Engineer: A tryptophan sits on a strand of this site, with a helix and loops making up much of the rest. The target is a DUF2693 domain-containing protein: MATNFKNQMRELMKQAWMLVKVYGFSMADAMKQAWQVLKLKAALKKGVVKFFYQKLNGEIRCTWGTLKEDLIPETKGTERKKNDSLITYYDNEKAAFRSFKIANLIKVG

The starting binder is a nanobody, numbered sequentially rather than by an antibody scheme: QVQLQESGGGLVQPGGSLRLSCAASGSLASVDPAGWYRQPPGKQREWVATISKRGSTAYADSVKGRFAISRDNAKNTVYLQMNDLKPEDTAVYYCNATQGRRPSWGQGTQVTVSS

In silico complex, binder last:
């Protein structure tokens, strides 16, 4: 638990700085966004989560998704390196994996 | 290649129950996950429930506590028990099963909840 908290704080700060540097967020907005991203990532590992994000075409997507290992298709092969600017999830509505930019996350729940 | 056929739909009064069945033409042992979806009149198909190979389940909020998904690999069948049915549950219900990351879909069964 203490180790997980330190790791969560490191990830929070890393993502907040990336949002400031790459996407031009204010630090206050970057911290809010990074916190929502952290919440979503944790929730996805625990089960199926409802969330909203803006697609590249400008449309808002509300969907149900998960990364809980026993609720998604088994993946084979080498785990690829994370892209810190994206979330990849199993979209229960599409029955397929999808990705979106963390900067475009709108709401969890 | 798994082929799926839903059955058990029909007309039911609000508060009633139905049990949907999804019969697979092949073994469900390698299916992970399987699920139920529904398409209400004039709306897009929406997710209802998922069951993993190991039996873990998840439900959309609108059906949580009223619907129960199960699977019987010996009978190659996935079930959806639907209780306390409401008019908004009216839809064509589809079964889905994934093998090797390839989903297969059934043709659907109509559920109508009439007040």
């Amino acid at each position: 638990m203490a180790t997980n908290f330190k790791n969560q704080m490191r990830e929070l700060m890393k993502q907040a700085w990336m949002l400031v540097k790459v996407y031009g967020f204010s630090m206050a907005d970057a911290m809010k966004q990074a916190w929502q991203v952290l919440k979503l990532k944790a929730a996805l590992k625990k089960g199926v989560v409802k969330f909203f994000y803006q697609k590249l075409n400008g449309e808002i997507r509300c969907t149900w998704g998960t990364l809980k290992e026993d609720l998604i298709p088994e993946t084979k092969g080498t785990e690829r390196k994370k892209n810190d600017s994206l979330i990849t999830y199993y979209d229960n509505e599409k029955a397929a994996f999808r990705s979106f930019k963390i900067a475009n996350l709108i709401k969890v729940g | 290649q798994v082929q799926l056929q839903e059955s058990g739909g029909g007309l039911v009064q609000p508060g009633g129950s139905l049990r949907l069945s999804c019969a697979a033409s092949g073994s469900l042992a390698s299916v992970d996950p399987a699920g139920w979806y529904r398409q209400p009149p004039g709306k897009q198909r929406e997710w209802v429930a998922t069951i993993s190979k190991r039996g873990s389940t998840a439900y959309a909020d609108s059906v949580k506590g009223r619907f129960a998904i199960s699977r019987d690999n010996a009978k190659n069948t996935v079930y959806l028990q639907m209780n306390d049915l409401k008019p908004e549950d009216t839809a064509v219900y589809y079964c889905n099963a994934t093998q090797g990351r390839r989903p297969s879909w059934g043709q659907g069964t109509q559920v109508t909840v009439s007040s």

How do they meet?

Analyst: All structures and outcomes here are computed, not measured. The binder's framework W47 lies against that tryptophan, target W64, and against V48, N92 and E93. Binder Y37 and T50 hydrogen-bond to target N92, while CDR2's S52 and S56 bond to target D70 in the helix. Binder P33 in CDR1 and T98 in CDR3 rest on target P73. Each variant is compared with the parent, the best design so far.

Engineer: What's the likely effect of P33Y+T50R+R101D?

Analyst: Likely a large loss in binding, with no reliable pose. The swaps enlarge two residues facing target P73 and N92 and reverse a CDR3 charge beside target F97. Crowding is plausible, but no single swap can be blamed.

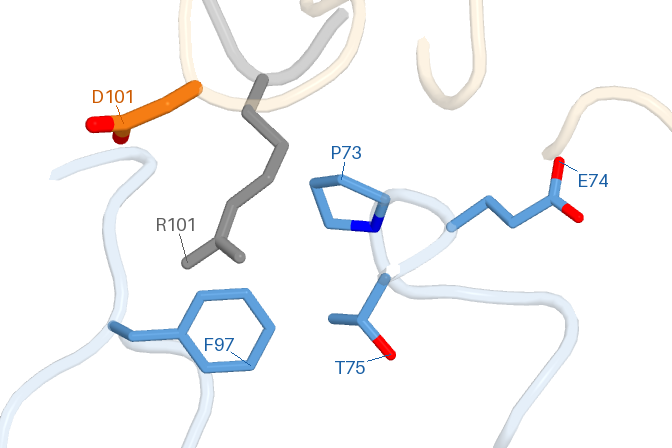
R101D laid onto the parent's pose near target P73, E74 and F97, with the old side chain gray, the new orange and the target blue. Here and below, any dashes link polar atoms that lie close in one sampled model; some don't hold up in repeat predictions, and the text doesn't count them.

Engineer: Would P33S alone make the binder better?

Analyst: Probably, yes. Serine trades proline's packing on target P73 for a hydrogen bond to target N92. The pose shifts: binder Y37 moves its bond to target E93's backbone, and binder E46 reaches target W64. A small polar residue seems to suit this spot. This becomes the parent.

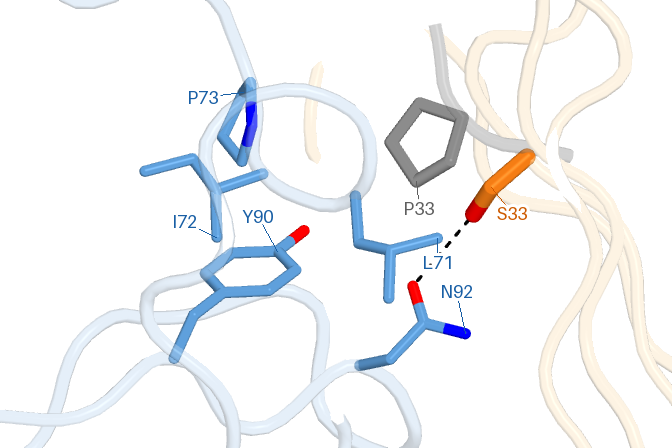
P33S with target P73, Y90 and N92.

Engineer: Should R54K+R101N be considered a gain-of-binding variant?

Analyst: No, predicted binding is neutral. The arginines only graze the target, R54 at D70 and R101 at E74 and A95, so there seems little to lose. Their replacements add nothing, and the parent stays.

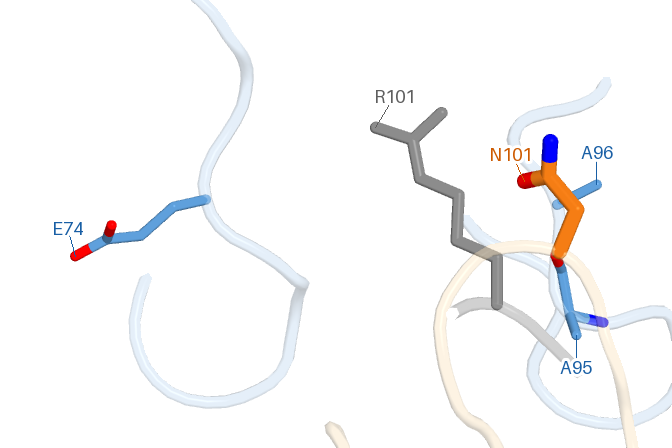
R101N with target E74, A95 and A96.

Engineer: Does S33A+S56G make the binder–target association less stable?

Analyst: Yes, it is predicted to be less stable. Both swaps remove a hydroxyl, and the hydrogen bonds to target N92 and D70 go with them. Either loss could be responsible.

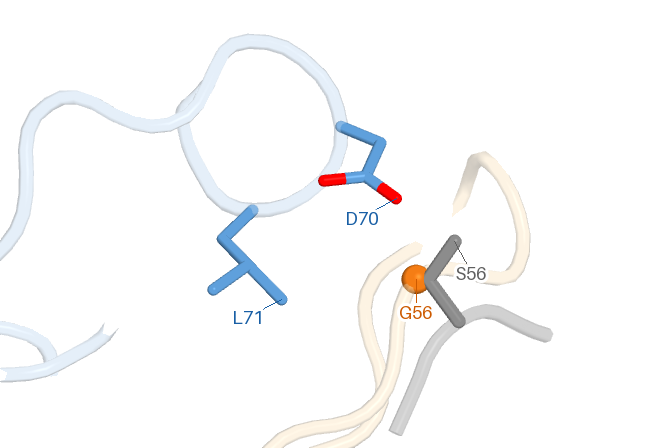
S56G with target D70 and L71.

Engineer: What's the likely effect of S33F+S56G+R101N?

Analyst: Likely a large loss in binding, and the model finds no dependable pose. The same hydroxyls go, but now a bulky ring replaces the serine facing target N92. That may be the extra burden, though it isn't isolated here.

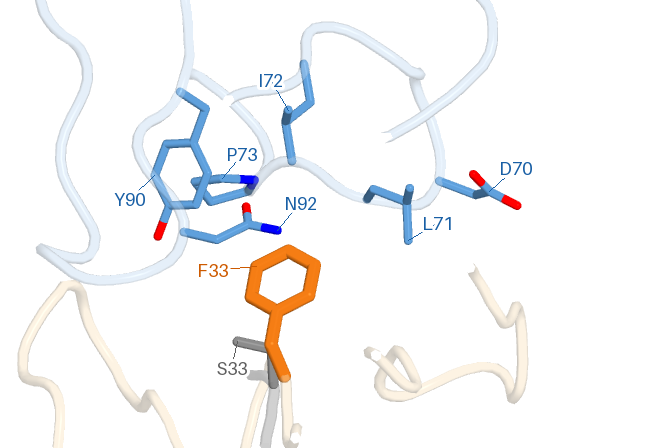
S33F with target P73, Y90 and N92.

Engineer: Would S52G+S56R+R102Q make the binder better?

Analyst: Probably not; it looks far worse, with the pose uncertain. Both CDR2 serines that bond to target D70 are replaced, whereas binder R102 only brushes target A95. That makes the CDR2 swaps the likelier cause.

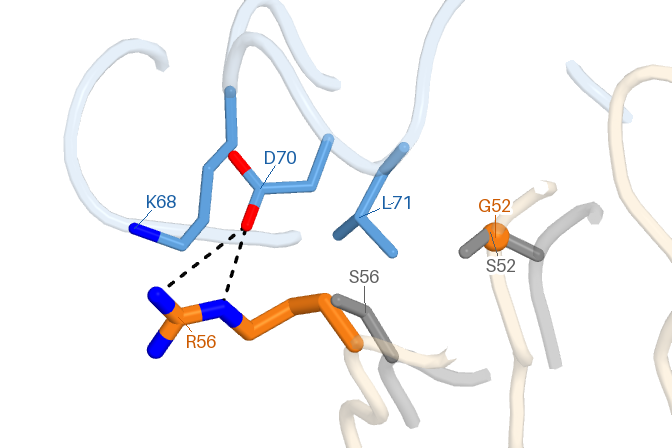
S52G and S56R with target K68, D70 and L71.

Engineer: Should S33G+R101K be considered a gain-of-binding variant?

Analyst: No, modelled binding is about the same. Lysine keeps the charge and stays peripheral, near target K94 and A95. Glycine gives up the bond to target N92, so smallness may matter more at binder position 33 than that bond. The P33S parent stays.

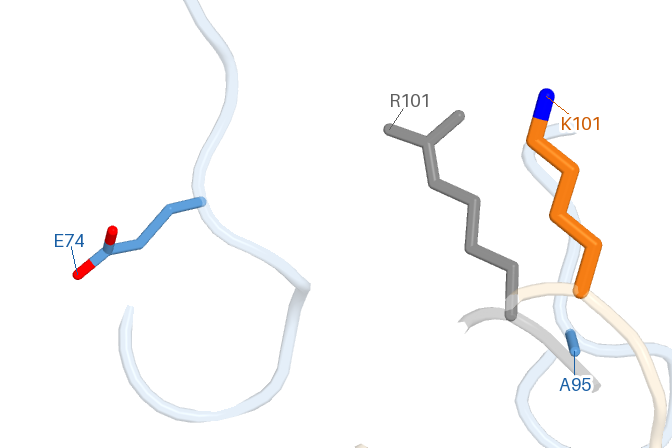
R101K with target E74 and A95.

Engineer: Does S52Y+T98A make the association less stable?

Analyst: No, it is predicted to become more stable. Binder S52's bond to target D70's backbone gives way to a tyrosine that covers target L71, Y90 and N92 and hydrogen-bonds to N92. A ring with a polar tip suits that mixed surface. Binder A98 touches target A95 as threonine does. Both swaps carry forward.

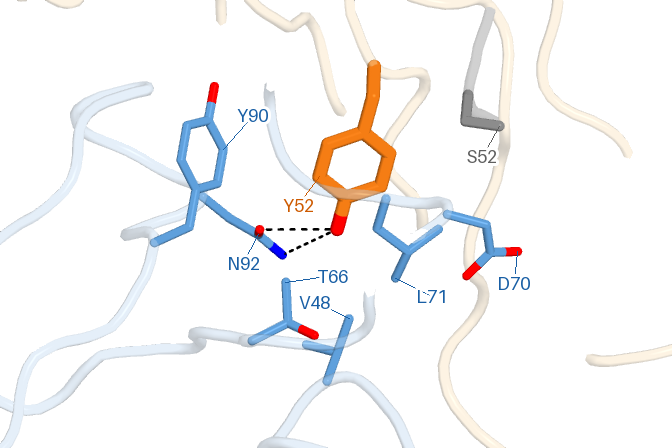
S52Y with target L71, Y90 and N92.

Engineer: What's the likely effect of going back with Y52S?

Analyst: Likely a loss in binding. Serine regains the bond to target D70's backbone and touches L71, but cannot reach Y90 or N92. With binder A98 unchanged, this shows that tyrosine helps in this parent, so it stays.

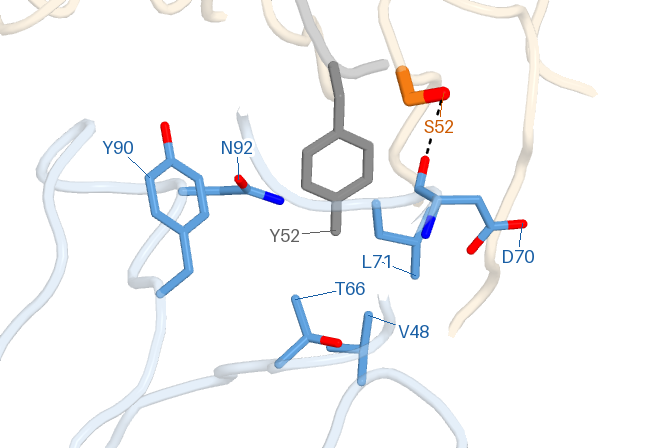
Y52S with target D70, L71, Y90 and N92.

Engineer: Would S33M+R101F make the binder better?

Analyst: Probably not; it looks far worse and has no settled pose. In the parent, binder S33 sits lightly by target Y90, N92 and A95, and binder R101 rests on target A96. Both replacements are hydrophobic, and methionine may be too large for serine's space.

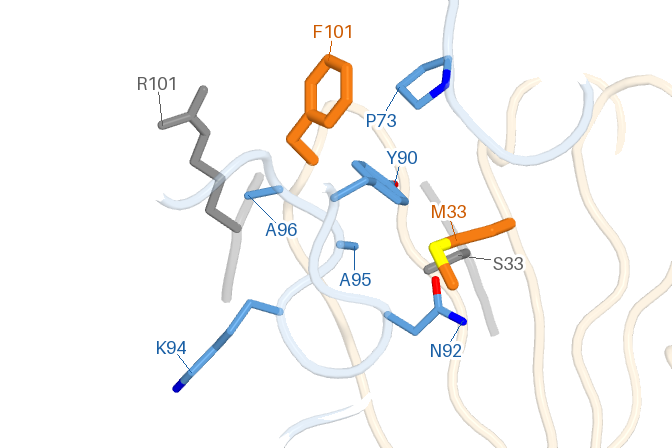
S33M and R101F with target Y90, N92, A95 and A96.

Engineer: Should A58F be considered a gain-of-binding variant?

Analyst: No, it is predicted to lose binding heavily, and no trustworthy pose emerges. This CDR2 alanine lies against target L71. A leucine neighbour might seem to invite a ring, but apparently there is no room.

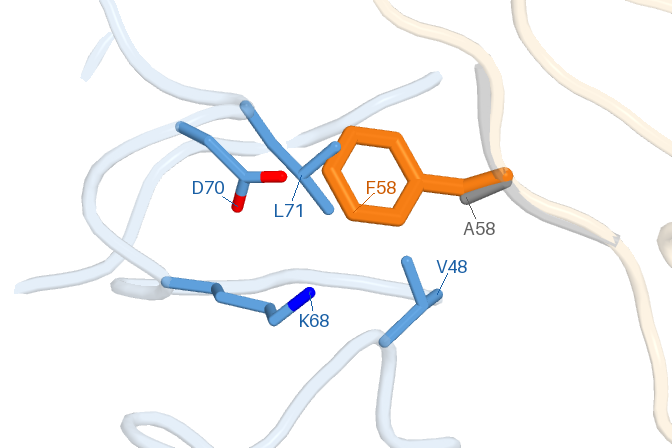
A58F laid onto the parent's pose near target V48, D70 and L71.

Engineer: Does R54K+A98G+R101N make the association less stable?

Analyst: No, the prediction is a more stable association. Binder K54 keeps arginine's bonds to the backbone of target E69 and I72. Binder G98 loosens from target A95, but N101 bonds to target R98, and the CDR3 backbone pairs with that of target K94 and A95. Glycine may let the loop settle there, though the credit can't be divided. This is the new parent.

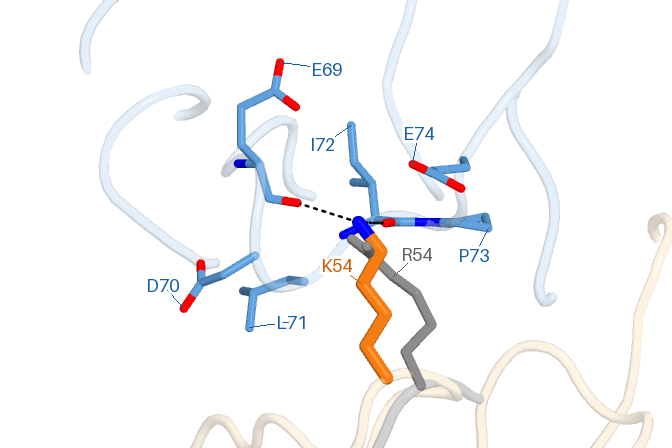
R54K with target E69, D70, I72 and E74.

Engineer: What's the likely effect of Y52M+S56R+N101Q?

Analyst: Likely a large loss in binding. Methionine retains target L71 but loses Y90 and N92. Arginine forms a salt bridge with target D70, yet comes close to the like-charged target K68. Glutamine rests on target A96 without asparagine's hydrogen bonds, and binder K54 loses its bonds to the target backbone. New salt bridges apparently don't compensate.

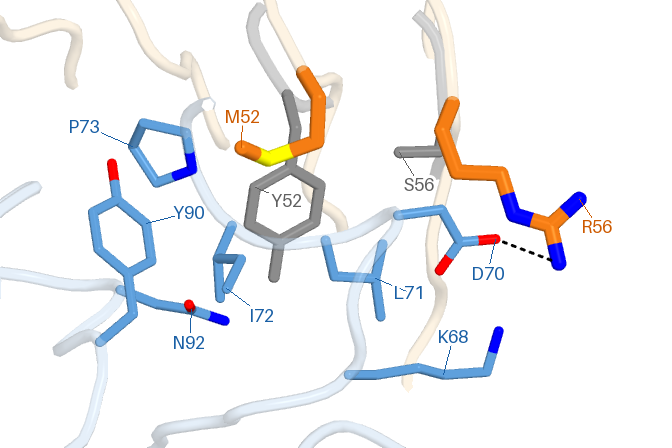
Y52M and S56R with target K68, D70, L71 and N92.

Engineer: Would S33F alone make the binder better?

Analyst: Probably not; it looks far worse. Serine's hydrogen bond, to target Y90 in this parent, is replaced by ring contact with target A95. Binder K54 and N96 also lose their bonds to the target backbone, suggesting that bulk here disturbs the wider interface.

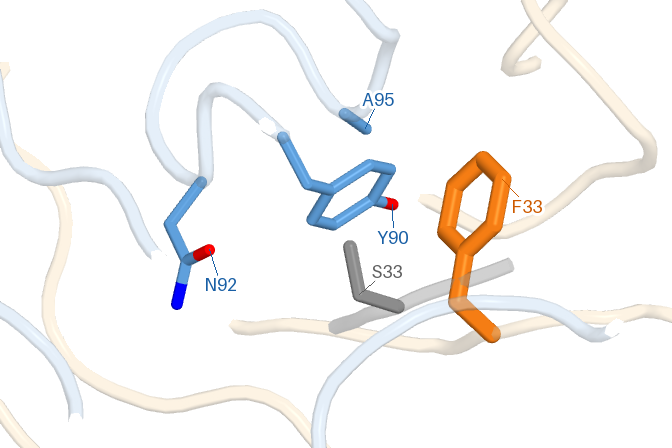
S33F with target Y90, N92 and A95.

Engineer: Should Y52I+A58Y be considered a gain-of-binding variant?

Analyst: No, a large loss is predicted. The binder takes a different pose, with Y58 on target W17 and I52 just grazing target M27. Losing Y52's contacts with target L71, Y90 and N92 could contribute, as could another ring at binder position 58.

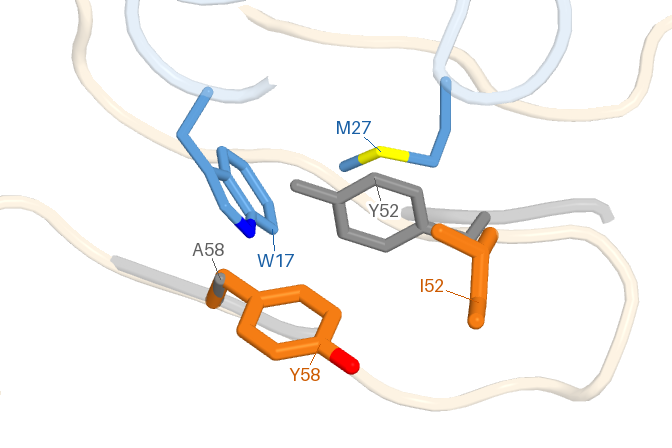
Y52I and A58Y with target W17 and M27, the old binder laid onto the new pose.

Engineer: Does Y52S+S56G make the association less stable?

Analyst: No, it is predicted to become more stable, although each swap appears in earlier losing variants. Binder S52 bonds to target D70's backbone, which G56 no longer does, and touches L71. Binder S33 returns to target N92, and binder K54 gains a salt bridge with target E69. The smaller residues may let CDR2 sit differently, but the contacts don't fully explain the reversal. Both swaps are kept.

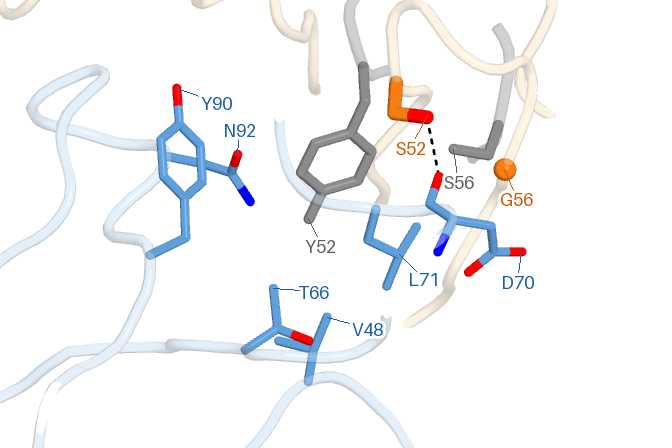
Y52S and S56G with target D70, L71, Y90 and N92.

Engineer: Which design is best overall?

Analyst: That last one, P33S+R54K+S56G+T98G+R101N relative to the start. Its modelled interface is confident, and it is predicted to bind far better than the starting design: QVQLQESGGGLVQPGGSLRLSCAASGSLASVDSAGWYRQPPGKQREWVATISKKGGTAYADSVKGRFAISRDNAKNTVYLQMNDLKPEDTAVYYCNAGQGNRPSWGQGTQVTVSS

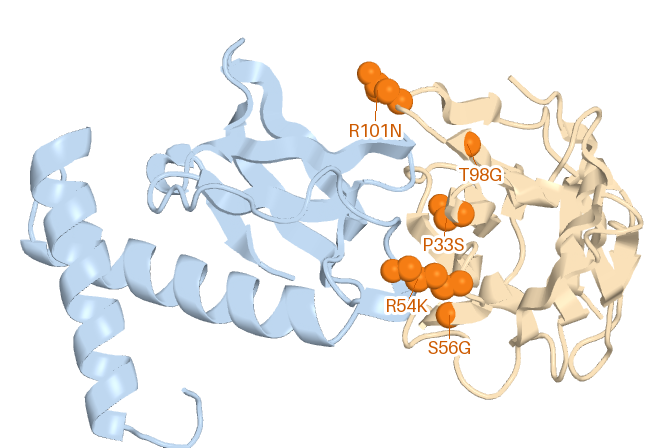
The final complex, with the target pale blue, the binder pale orange and side chains that differ from the start as orange spheres.

Engineer: So what does this target want from a binder?

Analyst: The predictions favor small residues at binder positions 33 and 58: serine facing target N92 and Y90, and alanine against target L71. Binder position 52 suits a hydroxyl-bearing residue, either tyrosine reaching target N92 or, in the final setting with G56, serine bonding to target D70's backbone. A long, positive residue at binder 54 suits the backbone and acidic side chains of target E69 to E74.

In CDR3, they favor G98 and N101, as tested together with K54, with the loop's backbone bonding to target A95. The unchanged framework supplies packing: binder E46 and W47 on target W64, and binder Y37 and W105 on target E93.

They argue against bulk at binder 33 or 58 and, less certainly, arginine at 56 beside target K68. A swap's predicted value can also reverse when other residues change, so it is worth reconsidering in each new parent.